A tryptophan on a helix, with leucine, isoleucine and phenylalanine side chains nearby, is the landmark of this site on the HTH crp-type domain of the regulatory protein CysR from Synechococcus elongatus. The binder is a nanobody, numbered sequentially along its chain rather than by an antibody scheme.

Target sequence: RRAEAKLASLLGWIGERFGQPGATGWEIDLRRIPLTHQVIAELSGSTRVTTTRLLGEFRQAGRIHRRDRALIVRYPE

Starting nanobody: ELQLVESGGGLVQAGGSLTVSCAASGSTFGNIFMGWSRQAPGKERELVAEIQLGIIAEYADTVKGRFTISRDNAKNTLYLQMNSLKPEDTAMYYCAAQTFNFRSSSVPNYWGQGTQVTVSG

Backbone model:
């Protein structure tokens, strides 16, 4: 749960600071900001394997998704 | 706790080149922001160059085309390559980093002690 909460906070912060506001969440242009799983792992202090697993869980829960070249990070409830 | 140690400063002639380094220790980096600021006597500290999210390099207009910031993640070291140096580049050069505080979602600042660059001529 701590690793999950850390990833959520990091993605929300990145979305707010570097993204554009969208209807349901922050839209991060991956062409400008290539947030690979390795980059996200380094920023959060986790392994790439752990980061990939958590991002998959976020996607399954609808907390993030991909649209064209953007990563959408949903606004917190 | 993040610690930053600069090195590589010195005296250089105008038109010359110098590379300053910043060794980071005490945590894993993935840096939210890392960069260089400088302070000349009697002036305010100014941002010179930074790397955001480890991806995006930005420069002050006064150094664009002359300075290059880079990072070696394997060595946890940030570099500033300074070319075509001018007397007005004379300053104490400080390494800075901002890391994400996951408990408060804040980004505290960390600073090194600085390394002096003096450009003569």

Nothing here is measured: the structures are predicted, and each outcome comes from comparing how the computed interfaces rate.

At the start, that tryptophan, Trp13, meets the binder's Ile32 in CDR1 and Phe100 and Val107 in CDR3. CDR2 lies against the target's Ile14, Phe18, Ile33, Pro34 and Leu43. Each design is built on and compared with the best so far, which I call the working design.

The first design changes leucine 53 to tyrosine in CDR2 and serine 105 to aspartate in CDR3. Leu53 sits among the target's Ile14, Phe18 and Leu43, while Ser105 only grazes target Ser9. The pair is predicted to be severely damaging and is dropped. The nanobody can no longer be placed reliably, so there are no new contacts to read. Tyrosine may be too long and too polar for leucine's greasy niche, though the added charge could share the blame.

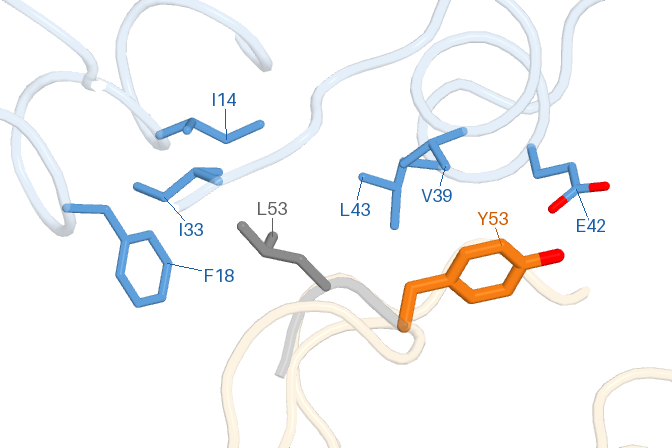
Leucine 53 to tyrosine, with the old side chain gray, the new one orange, and target Ile14, Phe18, Ile33, Val39, Glu42 and Leu43 blue. In every panel, a dashed line is a polar contact in that particular model; the discussion ignores those that don't recur across predictions.

Next comes glutamate 58 to lysine, at a CDR2 position with no consistent target contact. This is predicted to be advantageous, and Lys58 enters the working design. The lysine makes no lasting contact either, so the contacts don't explain the gain. A charge reversal can act at a distance or within the nanobody itself, but either is conjecture here.

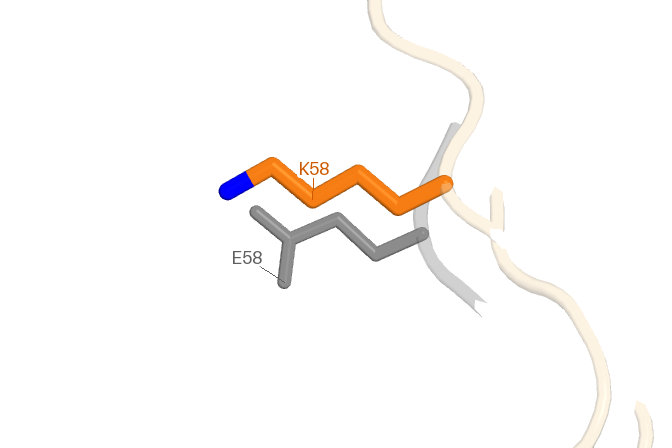
Glutamate 58 to lysine, with no target residue near enough to show.

The third design combines glutamine 52 to isoleucine with arginine 103 to alanine. Gln52, in CDR2, rests on target Phe18, and Arg103, in CDR3, has no regular partner on the target. The replacements are predicted to be tolerated, with no real change, and are not kept. Ile52 still meets Phe18, and Ala103 stays free. Binder Ile32 and Phe33 now also reach Phe18, and binder Phe29 reaches target Ser44, so extra contacts need not mean a better design.

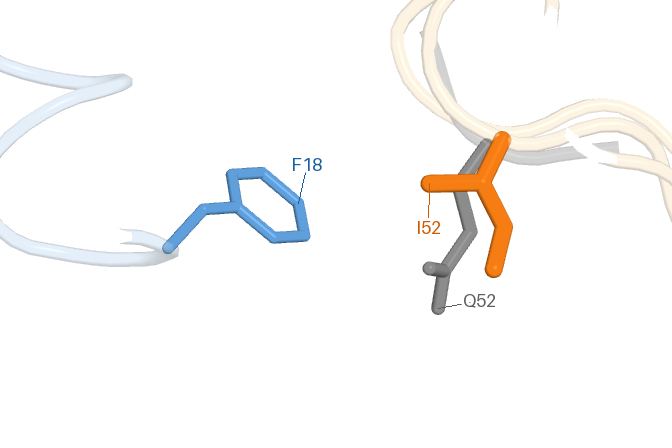
Glutamine 52 to isoleucine, beside target Phe18.

Arginine 103 to alanine then appears with phenylalanine 29 to serine in CDR1. The arginine is off the interface, while the Phe29 ring lies against target Glu42 and Gly45. This combination is predicted to be advantageous, and both replacements carry forward. Ser29 just brushes the target from Glu42 to Gly45, Ala103 has no partner, and binder Phe33 gains contact with target Phe18. A small polar residue may suit this acidic edge better than a bulky ring, but neither replacement is tested alone.

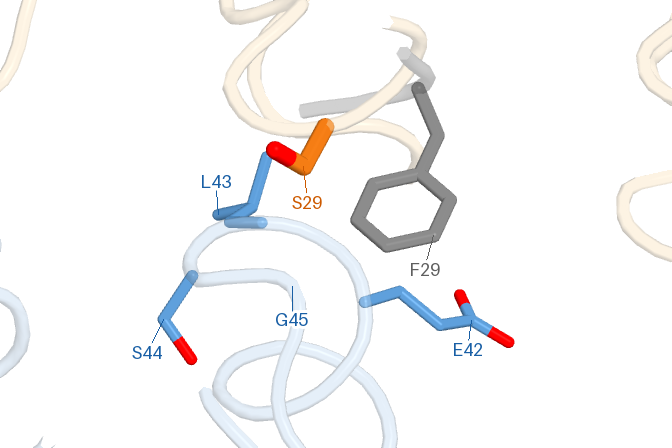
Phenylalanine 29 to serine, with target Glu42, Leu43, Ser44 and Gly45.

Also in CDR1, asparagine 31 to isoleucine alters a residue that only skims target Leu43. The predicted effect is neutral, so Asn31 stays. Isoleucine skims Leu43 just as lightly. Elsewhere, binder Gly30 loses its backbone hydrogen bond to Leu43, framework Asn73 loses its hydrogen bond to target Glu42, and binder Ile55 leaves target Val39. Those contacts seem dispensable in this setting.

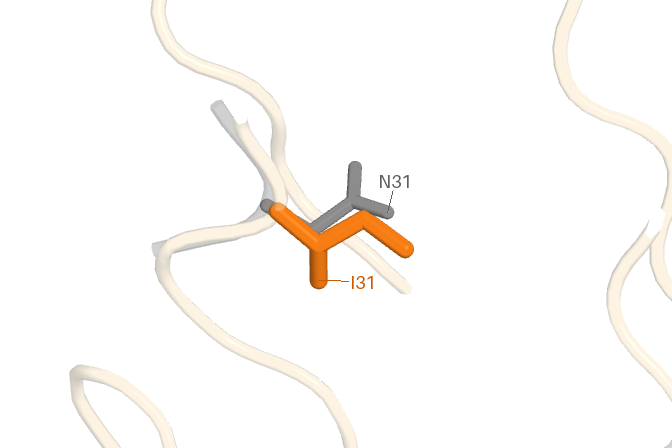
Asparagine 31 to isoleucine, with no target residue within drawing range.

Another design takes isoleucine 32 to phenylalanine and isoleucine 55 to tyrosine. The binder's Ile32 leans on target Trp13, and its Ile55, in CDR2, fits against target Ile33, Pro34 and Val39. Together they are predicted to be highly damaging, and both isoleucines remain. No trustworthy bound arrangement emerges. A likely reading is that at least one of these spots lacks room for an aromatic ring, since a hydrophobic surface still demands a matching shape.

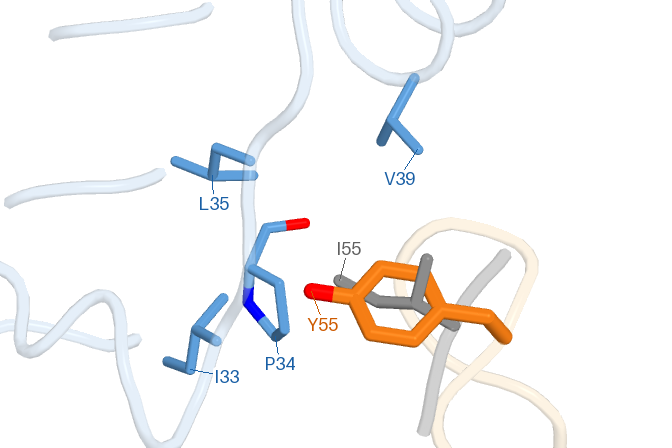
Isoleucine 55 to tyrosine, with target Ile33, Pro34, Leu35 and Val39.

Methionine 34 to isoleucine concerns a residue at the end of CDR1 that doesn't engage the target. It is predicted to be tolerated, without benefit, and is not adopted. Ile34 also stays off the target, while in the framework Arg71 gains a salt bridge to target Glu42 and Asn73 stops resting against that glutamate. This position usually points into a nanobody's core, so the shifts are probably indirect.

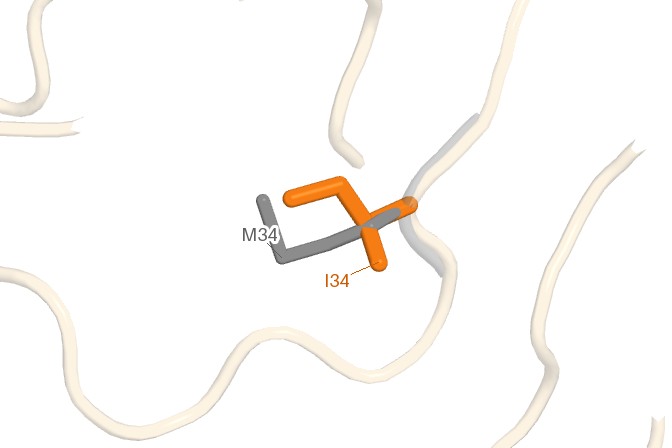
Methionine 34 to isoleucine, with no target residue close enough to appear.

Asparagine 31 to isoleucine and methionine 34 to isoleucine are then made together, the former at the fringe of target Leu43 and the latter away from the target. The prediction is again neutral, leaving the working design unchanged. Neither isoleucine finds a new partner, and binder Gly30 loses its hydrogen bond to Leu43 as binder Asn73 lets go of target Glu42. Hydrophobic side chains presumably offer little where they hardly reach the target.

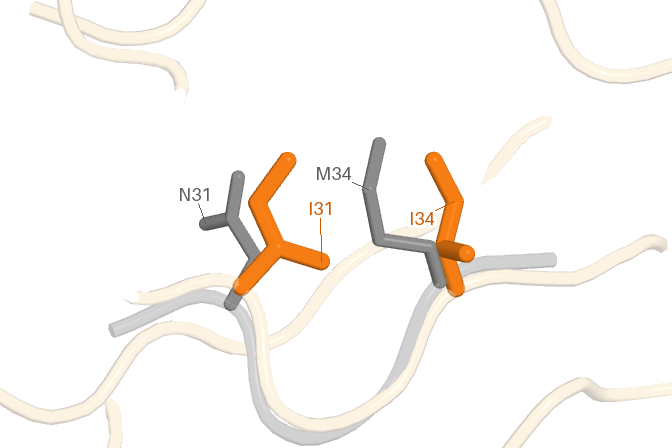
Asparagine 31 to isoleucine and methionine 34 to isoleucine, with no target residue in range.

In CDR3, valine 107 to threonine comes with asparagine 109 to glutamine. Val107 touches target Trp13, whereas Asn109 has no persistent contact. The pair is predicted to be slightly advantageous, and both join the working design. Thr107 keeps the Trp13 contact, and Gln109 remains unengaged. Threonine has nearly valine's shape with a hydroxyl in place of a methyl, which might suit a partly exposed spot, but the small gain could come from either replacement.

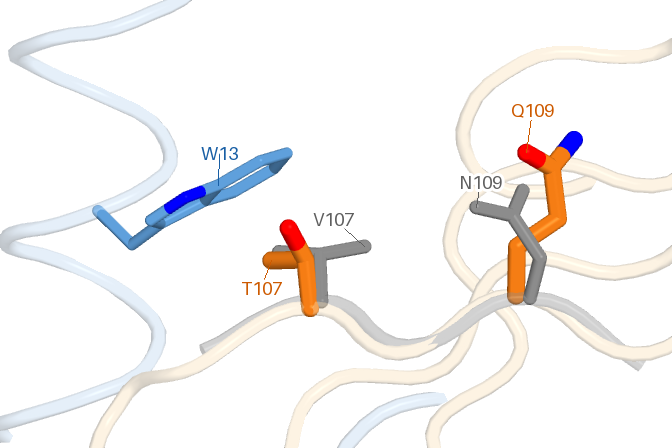
Valine 107 to threonine and asparagine 109 to glutamine, with target Trp13.

The next design changes isoleucine 32 to leucine and glutamine 52 to isoleucine, residues that lie on target Trp13 and Phe18 respectively. It is predicted to be damaging and is set aside. Both new side chains keep those partners, but binder Leu53 loses target Ile14. Because Ile52 was tolerated in an earlier pair, I suspect that leucine's different branching at 32 disturbs the packing, though this design doesn't isolate it.

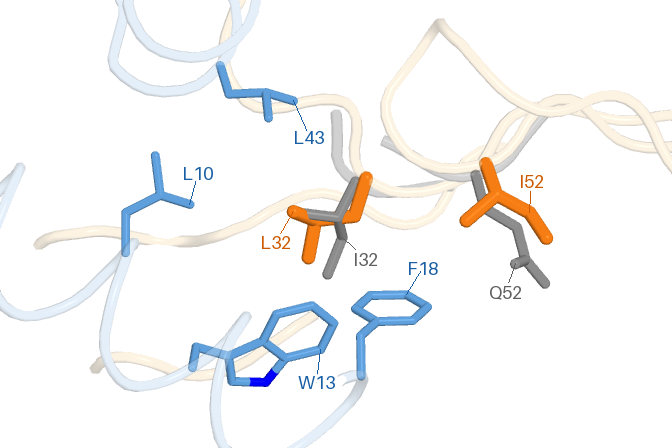
Isoleucine 32 to leucine and glutamine 52 to isoleucine, with target Leu10, Trp13, Phe18 and Leu43.

Alanine 57 to proline in CDR2 is paired with alanine 103 to arginine, which restores the starting residue. Neither alanine holds a target contact. These are predicted to be tolerated, with essentially no change, and the alanines stay. Pro57 is off the interface, while Arg103 comes near the like charge of target Arg2. Binder Gly30 moves its backbone hydrogen bond from target Leu43 to Glu42, and binder Phe102 and Thr107 lose target Ser44 and Trp13 respectively. Any repulsion is apparently mild or offset.

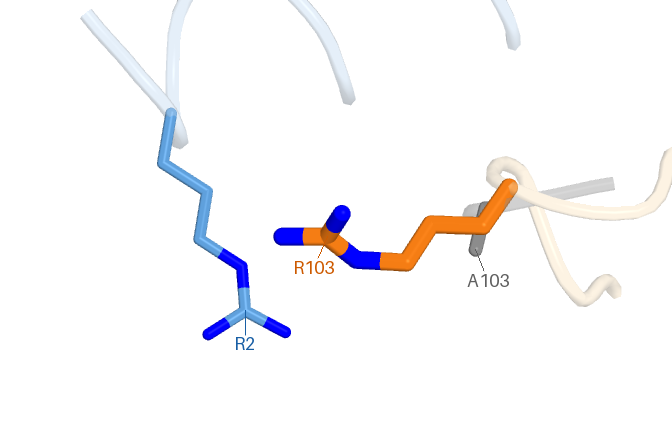
Alanine 103 to arginine, with target Arg2.

Back in CDR1, isoleucine 32 to valine accompanies phenylalanine 33 to histidine. Both original residues touch target Trp13, and Phe33 also reaches target Phe18. The prediction is that this is damaging, so neither is kept. Val32 and His33 have the same partners, while binder Ile56 gains Phe18 and binder Ile55 loses target Ile33. A shorter aliphatic chain and a more polar ring probably cover the target's aromatics less well, although their shares can't be separated.

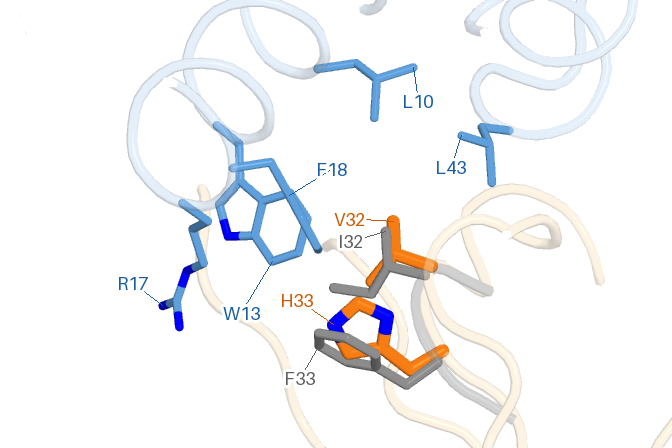
Isoleucine 32 to valine and phenylalanine 33 to histidine, with target Leu10, Trp13, Arg17, Phe18 and Leu43.

A CDR3 design changes phenylalanine 100 to leucine and phenylalanine 102 to glutamate. Phe100 covers target Ser9, Leu10 and Trp13, and Phe102 lies against target Lys6 and Ser44. This is predicted to be strongly damaging, and both rings are retained. Leu100 keeps the same neighbours, but Glu102 forms no stable contact, even with Lys6. Binder Phe33 also loses Trp13 and Phe18, and binder Ile55 loses Val39, which new contacts from binder Ser29, Gly30 and Ile56 don't make up for. Much of a lysine is hydrocarbon, so a ring may serve better there than an opposite charge, though the smaller residue at 100 could also contribute.

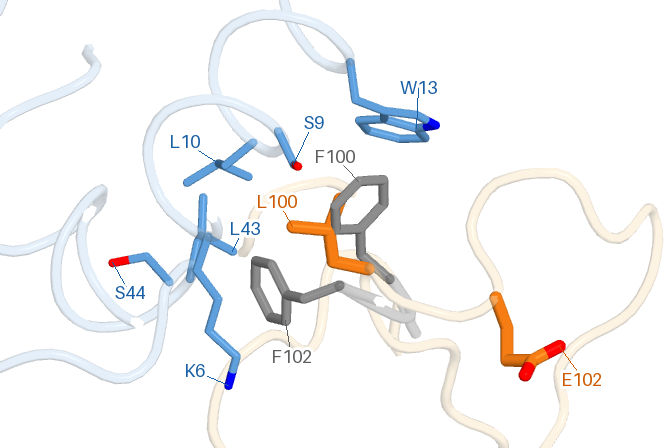
Phenylalanine 100 to leucine and phenylalanine 102 to glutamate, with target Lys6, Ser9, Leu10, Trp13, Leu43 and Ser44.

Isoleucine 55 to valine shortens the CDR2 side chain that meets target Ile33, Pro34 and Val39. It is predicted to be tolerated but no better, so Ile55 stays. Valine holds Pro34 and Val39 and gives up Ile33, while binder Ser105 gains a hydrogen bond to target Ser9. A slightly smaller branched residue seems to be enough here.

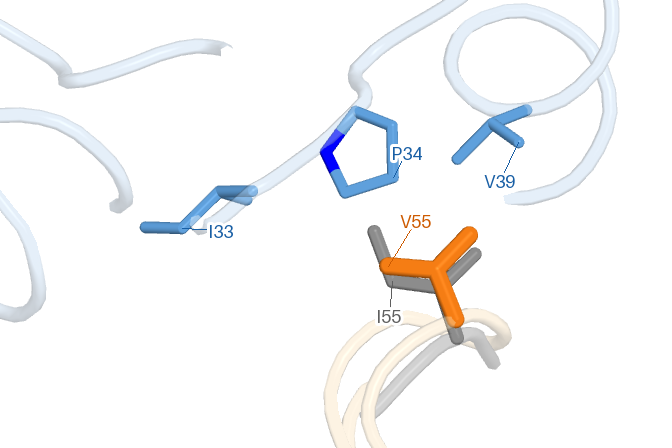
Isoleucine 55 to valine, with target Ile33, Pro34 and Val39.

The best design overall carries phenylalanine 29 to serine, glutamate 58 to lysine, arginine 103 to alanine, valine 107 to threonine and asparagine 109 to glutamine. Together these are predicted to be highly advantageous over the start, with moderate confidence in the modelled interface.

Final nanobody: ELQLVESGGGLVQAGGSLTVSCAASGSTSGNIFMGWSRQAPGKERELVAEIQLGIIAKYADTVKGRFTISRDNAKNTLYLQMNSLKPEDTAMYYCAAQTFNFASSSTPQYWGQGTQVTVSG

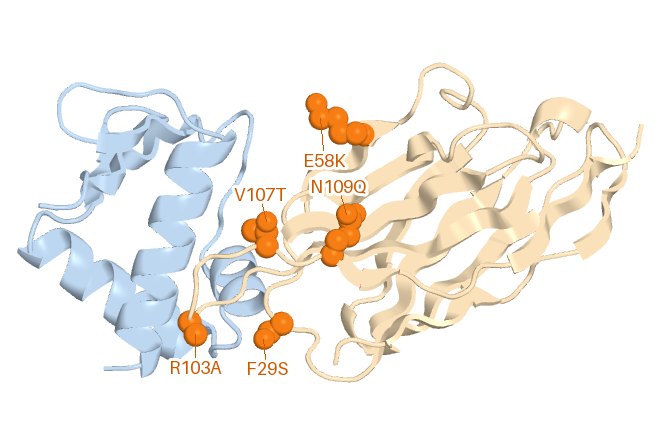
The whole final complex, with the target pale blue, the binder pale orange and the side chains that differ from the start as orange spheres.

For this target, the predictions favor a closely fitted hydrophobic cover over Trp13, Phe18 and their neighbours. On the binder, that means isoleucine at 32 and phenylalanine at 33 against the aromatics, leucine at 53 among target Ile14, Phe18 and Leu43, isoleucine or valine at 55 beside target Pro34, and phenylalanines at 100 and 102 along the helix bearing Trp13. Gln52 and Thr107 complete the cover, while the hydrogen bonds from binder Gly30 and Asn73 appear negotiable.

The predicted gains lie around that core, in designs with a small polar residue at 29, lysine at 58, and threonine at 107 alongside glutamine at 109. Much of the evidence comes from pairs, so the warnings do too: the predictions disfavor tyrosine at 53 with aspartate at 105, aromatic rings at 32 and 55, reshaping 32 along with 33 or 52, and trading the CDR3 rings for leucine and glutamate.